Target, a DUF2171 domain-containing protein from Gemmatimonadota: MSHVFHPGHHALHGITVVLETHGAETFVGRFDSEDTEGVHMLDVGVHDGGAAVSKEEYIRRSAKFGIRADRKHLVVPKDAVARITPLGELGG

Starting binder, a nanobody: QVQLVESGGGLVQPGGRLRLSCAASGFNFSKAFMQWYRQSPGTERELVAAILSSYRIIDYGDSVKGRFTISRDNAKTTVYLEMNSLKPEDTATYYCSAYQSGKEYWGRGTQVTVSS

Predicted structure:
Amino acid sequence: MSHVFHPGHHALHGITVVLETHGAETFVGRFDSEDTEGVHMLDVGVHDGGAAVSKEEYIRRSAKFGIRADRKHLVVPKDAVARITPLGELGG
Amino acid sequence: QVQLVESGGGLVQPGGRLRLSCAASGFNFSKAFMQWYRQSPGTERELVAAILSSYRIIDYGDSVKGRFTISRDNAKTTVYLEMNSLKPEDTATYYCSAYQSGKEYWGRGTQVTVSS
Repeated sequence: MSHVFHPGHHALHGITVVLETHGAETFVGRFDSEDTEGVHMLDVGVHDGGAAVSKEEYIRRSAKFGIRADRKHLVVPKDAVARITPLGELGG
Repeated sequence: QVQLVESGGGLVQPGGRLRLSCAASGFNFSKAFMQWYRQSPGTERELVAAILSSYRIIDYGDSVKGRFTISRDNAKTTVYLEMNSLKPEDTATYYCSAYQSGKEYWGRGTQVTVSS
């Protein structure tokens, strides 16, 4: 795949993604769906600005070693979502 | 070290209200994802509410929607849980939770007992 943008979030179903919020939180987990409540993610690991490990390092470790899920299900409101990117495109 | 100290629990009659507080230290609270959980004896811990560092409330447990409100004061490094219309099934130990480096940290909890 030569480009990093997908035409819509439906192509992400079942794919492990990095969801960056407009705030300090980043969620890494399996994309499930998107509806009026927001983006639904499964088996989600959480990184926030209180963590000692940087966002970039957290993403690298997640890509290399997998995700330790902190939440089984998470719904992120659409207005809080800044960017959604497949983990494989970010972890190299 | 991460410290989370819950307070505000107690004994209250059905229909009553309580406000729980969670004083946090040892991490950058203003950028932290914060949660409240509860647990009754013999049960698994259940999500009560979650709030982003930007004050955006993103989750409530189904059993508490419309009755409980999570809030935060980043200047005071404190998370709150306003509990209204309390029921006997809300009886539990309430825990404040934070994430750091993929690990959840928990306070010692505060007991809420709803009984006549």

The site spans target strand residues E25, F27 and V46 and the loops around G49, R71 and P77. The nanobody's CDR1 lies against target A24, E25 and D48, CDR2 reaches from E25 to P77, and CDR3 meets V46, R68 and D70. Numbering runs sequentially along each chain, without an antibody scheme.

All structures and binding effects here are computed, and none comes from an experiment. Each design mutates the parent, the best binder so far. Residues are the nanobody's unless marked as the target's.

## Design 1: E104→D

The E104→D variant is predicted to underperform the parent. E104, in CDR3, only grazes target D70, yet with the shorter aspartate the model finds no reliable binding pose. So faint a contact does not explain the loss.

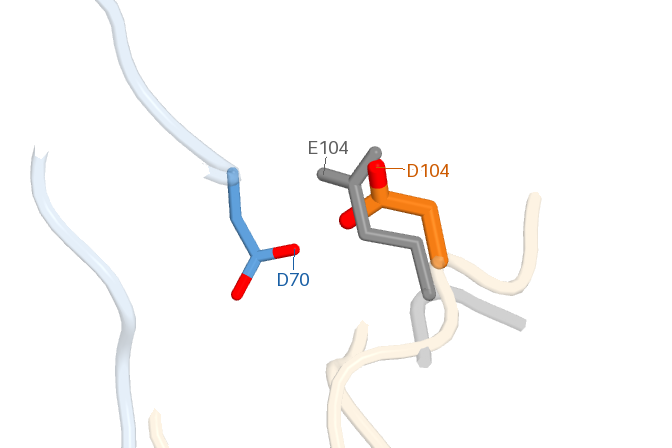
E104→D beside target D70, with the old side chain in gray, the new in orange and target residues in blue. Throughout, dashed lines are the polar contacts of just the one model drawn; the discussion ignores those that don't recur across predictions.

## Design 2: R56→I and I57→P

With R56→I and I57→P in CDR2, predicted binding is far stronger than in the parent. R56 packs on target P77 and forms a salt bridge with target D79, whereas I56 rests on target A80. P57 brushes target P77, where I57 has no steady contact.

Nearby, S53 gains a hydrogen bond to the backbone of target A24, and D59 bonds to the backbone of target V75 and packs on target L74. Q100 leaves target A51. A nonpolar side chain and a stiffer loop may seat CDR2 better, though neither mutation can be credited alone. Both are carried forward.

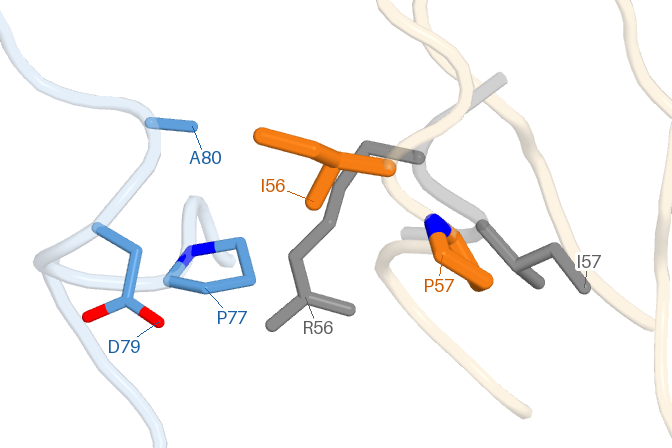
R56→I and I57→P with target P77, D79 and A80.

## Design 3: N28→T

For N28→T, the computed result is parity with the parent. Neither residue at this CDR1 position touches the target steadily, so the parent keeps N28.

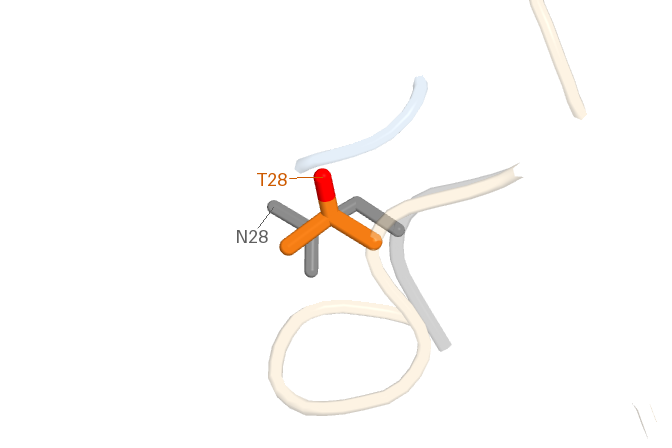
N28→T, with no target residue close enough to draw.

## Design 4: S54→T

The S54→T variant outperforms the parent in predicted binding. S54, in CDR2, skims target G23, and threonine also reaches target H22. Its extra methyl group may fit this edge better, although such light contacts are thin evidence. T54 joins the parent.

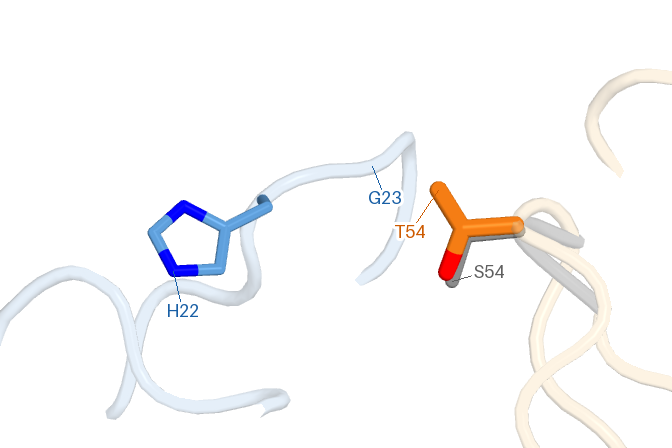
S54→T beside target H22 and G23.

## Design 5: K31→L

With K31→L in CDR1, modelled binding is weaker than in the parent. Leucine preserves the packing on target A24 and G49 and the backbone hydrogen bond with G49. However, S101 loses its backbone bond with target G50, so the branched side chain may disturb how that target loop sits. K31 stays.

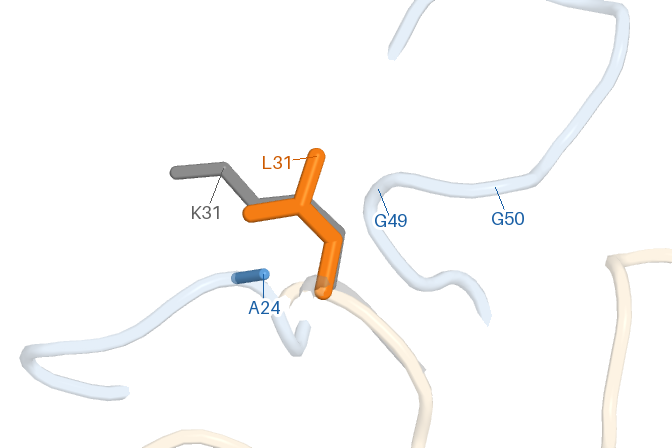
K31→L with target A24, G49 and G50.

## Design 6: I58→T

For I58→T in CDR2, the prediction is a gain over the parent. Both residues pack on target P77. With threonine, I56 also reaches P77 and the G102 backbone bonds to target R68, while K31 stops packing on target G49 and D59 on target L74. Threonine keeps isoleucine's branching near the backbone with less bulk, perhaps letting its neighbours settle. T58 is carried forward.

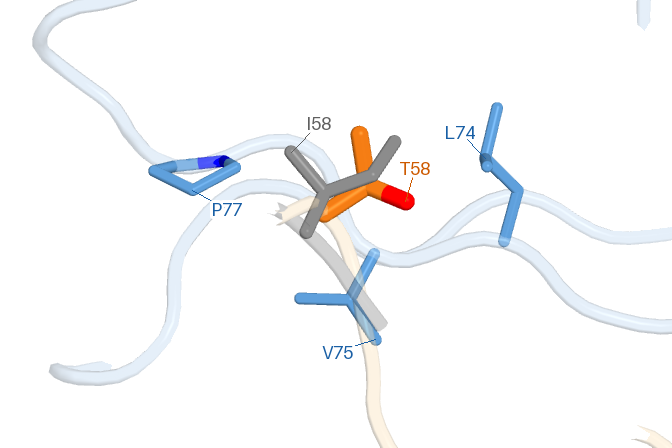
I58→T with target L74, V75 and P77.

## Design 7: Q35→D

The Q35→D variant is expected to bind less well than the parent. At the end of CDR1, a hydrogen bond to target R71 becomes a salt bridge. F33 adds packing on target R71 and L74, and K31 on target G49, but Q100 loses its bond to the backbone of target G50. D59 already pairs with target R71, so another acid may not repay the cost of shedding its water. Q35 stays.

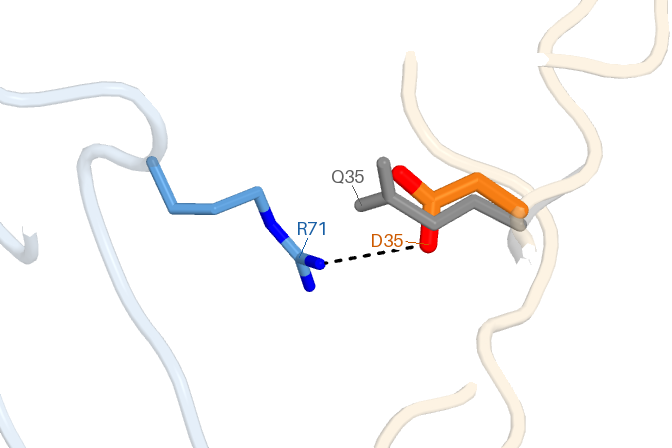
Q35→D facing target R71.

## Design 8: F33→M and L52→N

With F33→M and L52→N, predicted binding is far weaker than in the parent, and no dependable pose emerges. F33 in CDR1 and L52 in CDR2 both lie on target E25 and F27, with F33 also covering target V46. Losing a ring and adding a polar amide probably undermines this shared patch, but the two effects cannot be separated. Neither is kept.

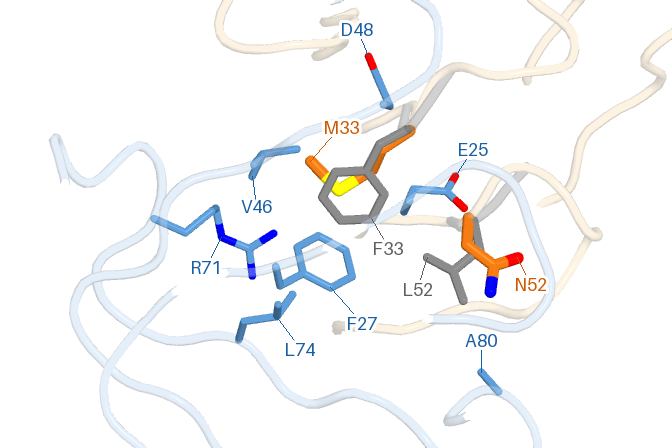
F33→M and L52→N laid onto the parent's pose, near target E25, F27 and V46.

## Design 9: T58→L

For T58→L, the modelled result is a loss relative to the parent. Leucine keeps target P77 and adds target L74, on which D59 now packs too. More contact need not help: both leucine and isoleucine trail threonine, suggesting that this position prefers less nonpolar bulk. T58 stays.

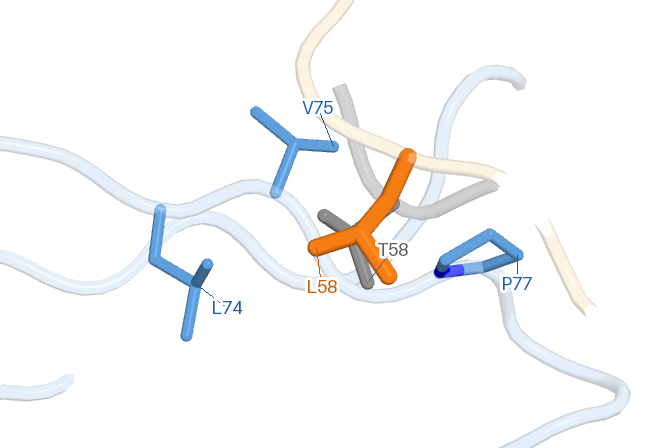
T58→L with target L74, V75 and P77.

## Design 10: L52→Y and Y99→W

The variant with L52→Y and Y99→W falls far below the parent in predicted binding. L52 normally rests on target E25 and F27, and Y99, in CDR3, on target V46 and D70. With both enlarged, the model cannot place the nanobody with confidence. Crowding at either position is plausible, and both mutations are dropped.

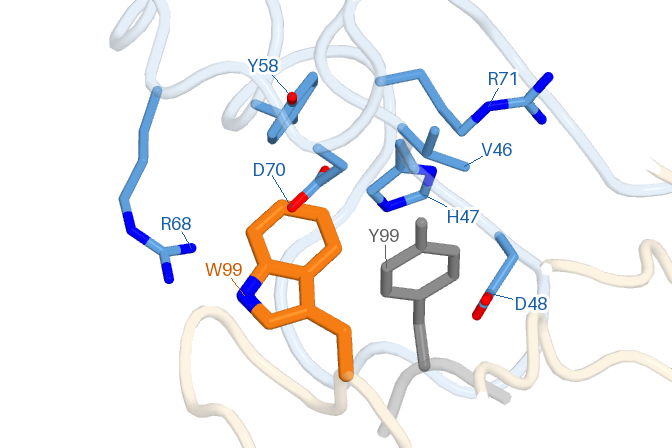
Y99→W among target V46, D48, R68 and D70.

## Design 11: L52→Y

With L52→Y alone, computed binding is far weaker than in the parent, again without a reliable pose. The space against target E25 and F27 seems to suit leucine but not a large ring with a hydroxyl. This mutation suffices to account for the previous loss, leaving the effect of Y99→W unknown. L52 stays.

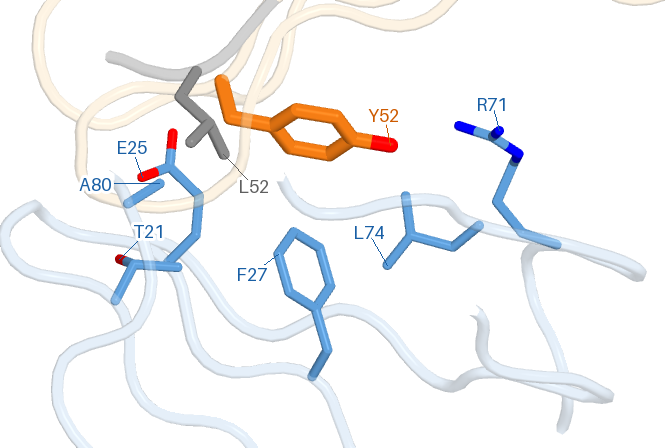
L52→Y laid onto the parent's pose, near target T21, E25 and F27.

## Design 12: S101→A

For S101→A in CDR3, the prediction is parity with the parent. The hydrogen bond with target G50 runs between backbones and survives removal of the hydroxyl. The parent keeps serine.

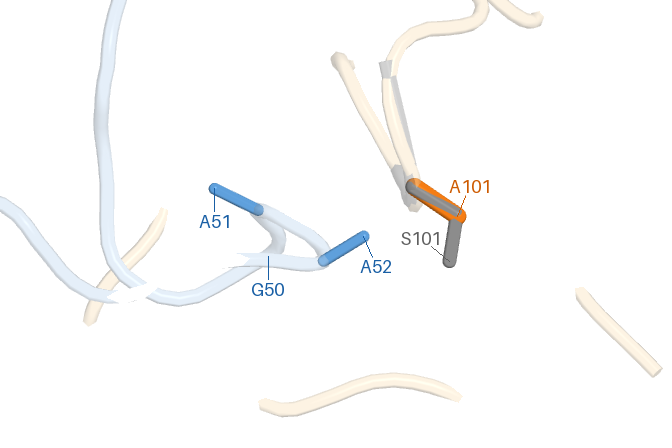
S101→A beside target G50, A51 and A52.

## Design 13: T58→P

The T58→P variant is predicted to underperform the parent by a wide margin. Threonine packs on target P77, but proline yields no trustworthy pose. It removes a backbone NH and, directly after P57, may force CDR2 out of shape, so reduced bulk is not enough. T58 stays.

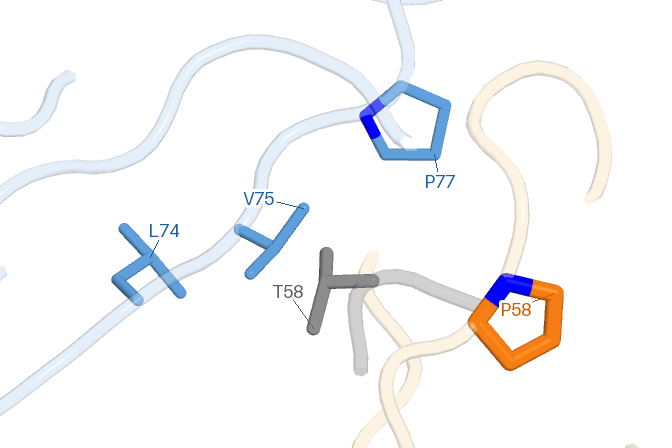
T58→P laid onto the parent's pose, near target L74, V75 and P77.

## Design 14: S101→M

With S101→M, modelled binding is about as strong as in the parent. Methionine retains the backbone bond with target G50 and reaches target A52, while F33 picks up target L74. The added packing brings no evident benefit and is not adopted.

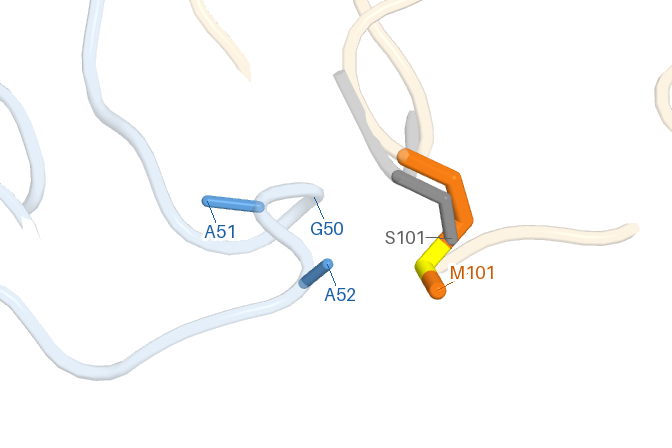
S101→M beside target G50, A51 and A52.

## Design 15: K31→N and L52→H

For K31→N with L52→H, the prediction is a large loss relative to the parent, with no convincing pose. In the parent, K31 meets target A24 and G49, and L52 covers target E25 and F27. A polar ring at 52 is a reasonable suspect given the tyrosine result, but K31→N may contribute. Both are dropped.

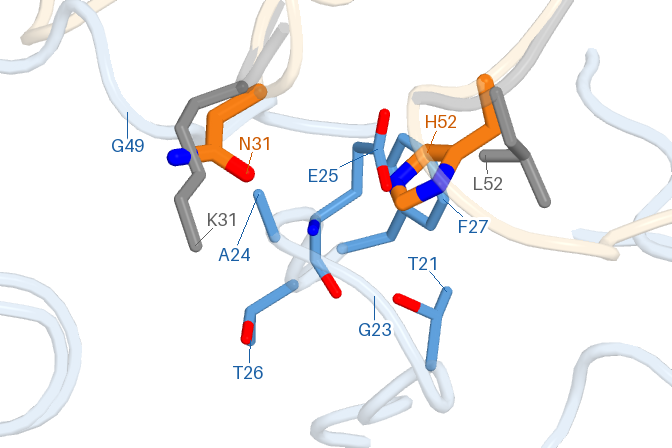
K31→N and L52→H laid onto the parent's pose, near target A24, E25, F27 and G49.

## Design 16: F33→P

The F33→P variant trails the parent badly in predicted binding. Proline touches target E25 and D48 but gives up target F27 and V46, and it has no NH for the backbone bond to D48. Although D59 gains target L74, L47 leaves target R71, and S53 and G102 lose their bonds to target A24 and R68. This spread suggests that F33 positions much of the interface, and it stays.

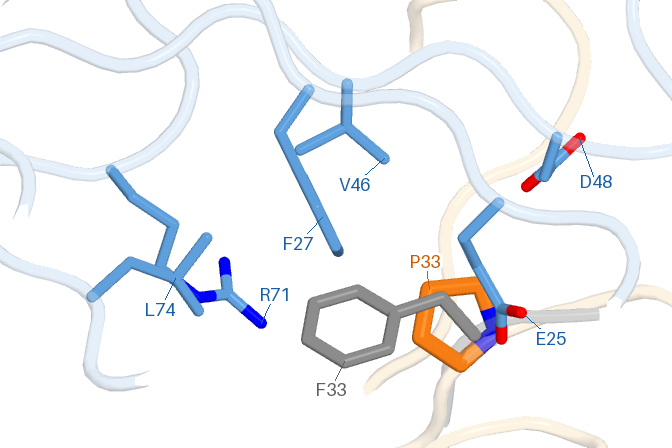
F33→P with target E25, F27, V46 and D48.

## Design 17: S101→G

With S101→G, expected binding is on a level with the parent's. The backbone bond with target G50 persists with no side chain at all. The parent is unchanged.

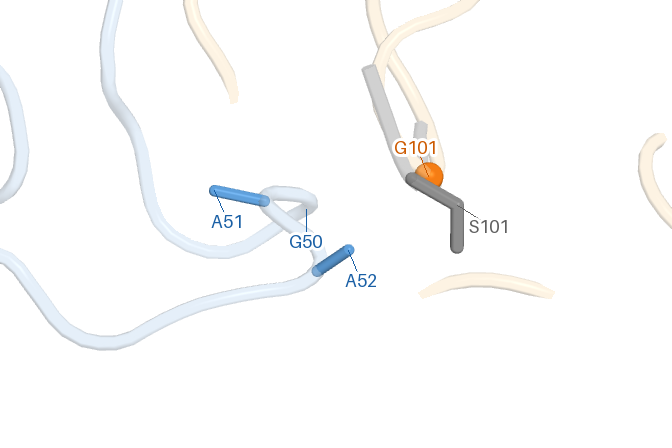
S101→G beside target G50, A51 and A52.

## Design 18: G102→E

For G102→E in CDR3, the computed result is parity with the parent. The backbone bond to target R68 gives way to a glancing contact with target Y58, and F33 gains target L74. That bond appears dispensable, or its loss is offset. G102 stays.

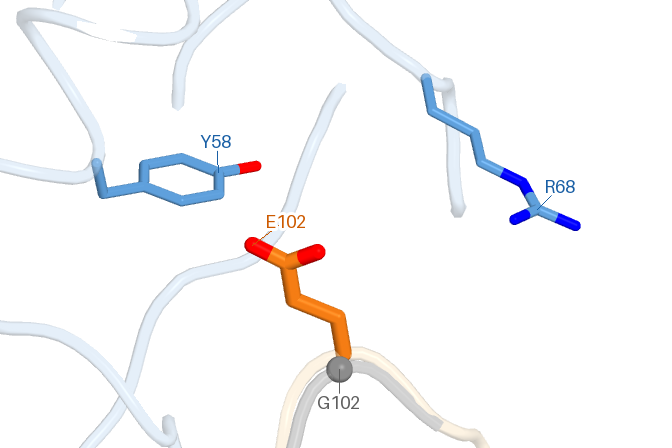
G102→E near target Y58 and R68.

## Design 19: S101→L

The S101→L variant parallels the parent in predicted binding. Leucine keeps the backbone bond with target G50 and packs on target A52, while Q100 loses its own bond to target G50. Once more, the side chain seems to matter little, and serine stays.

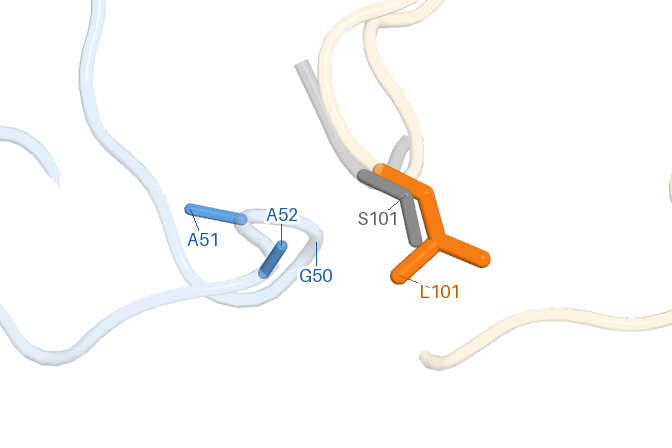
S101→L beside target G50, A51 and A52.

## What the predictions favor

The best binder is design 6, carrying S54→T, R56→I, I57→P and I58→T. It has a confidently modelled interface and is predicted to bind far better than the start.

Its sequence: QVQLVESGGGLVQPGGRLRLSCAASGFNFSKAFMQWYRQSPGTERELVAAILSTYIPTDYGDSVKGRFTISRDNAKTTVYLEMNSLKPEDTATYYCSAYQSGKEYWGRGTQVTVSS

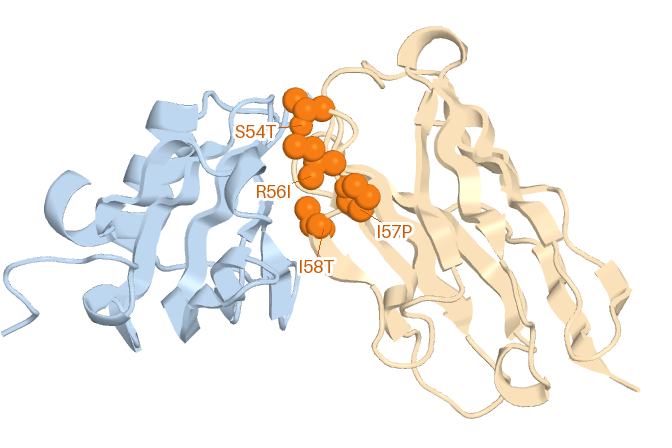
The final complex, with the target in pale blue, the binder in pale orange and side chains changed from the start as orange spheres.

The predictions favor a nonpolar centre, with phenylalanine at 33 and leucine at 52 over target E25 and F27. Around it, S53 hydrogen-bonds to target A24 and E25, Y99 covers target V46 and D70, and Q35, L47 and D59 engage target R71. Framework K65 forms a salt bridge with target E37.

The predicted gains all come from CDR2: threonine at 54, the I56 and P57 pair near target P77 and A80, and a compact threonine at 58. Position 101 binds through its backbone and accepts every side chain tried, while 28 and 102 each tolerate the one substitution made.

The predictions argue against proline at 33 or 58, tyrosine and probably other polar residues at 52, leucine at 31 or 58, and aspartate at 35 or 104. On this target, they reward a well-seated CDR2 around an intact centre more than extra packing or an added salt bridge.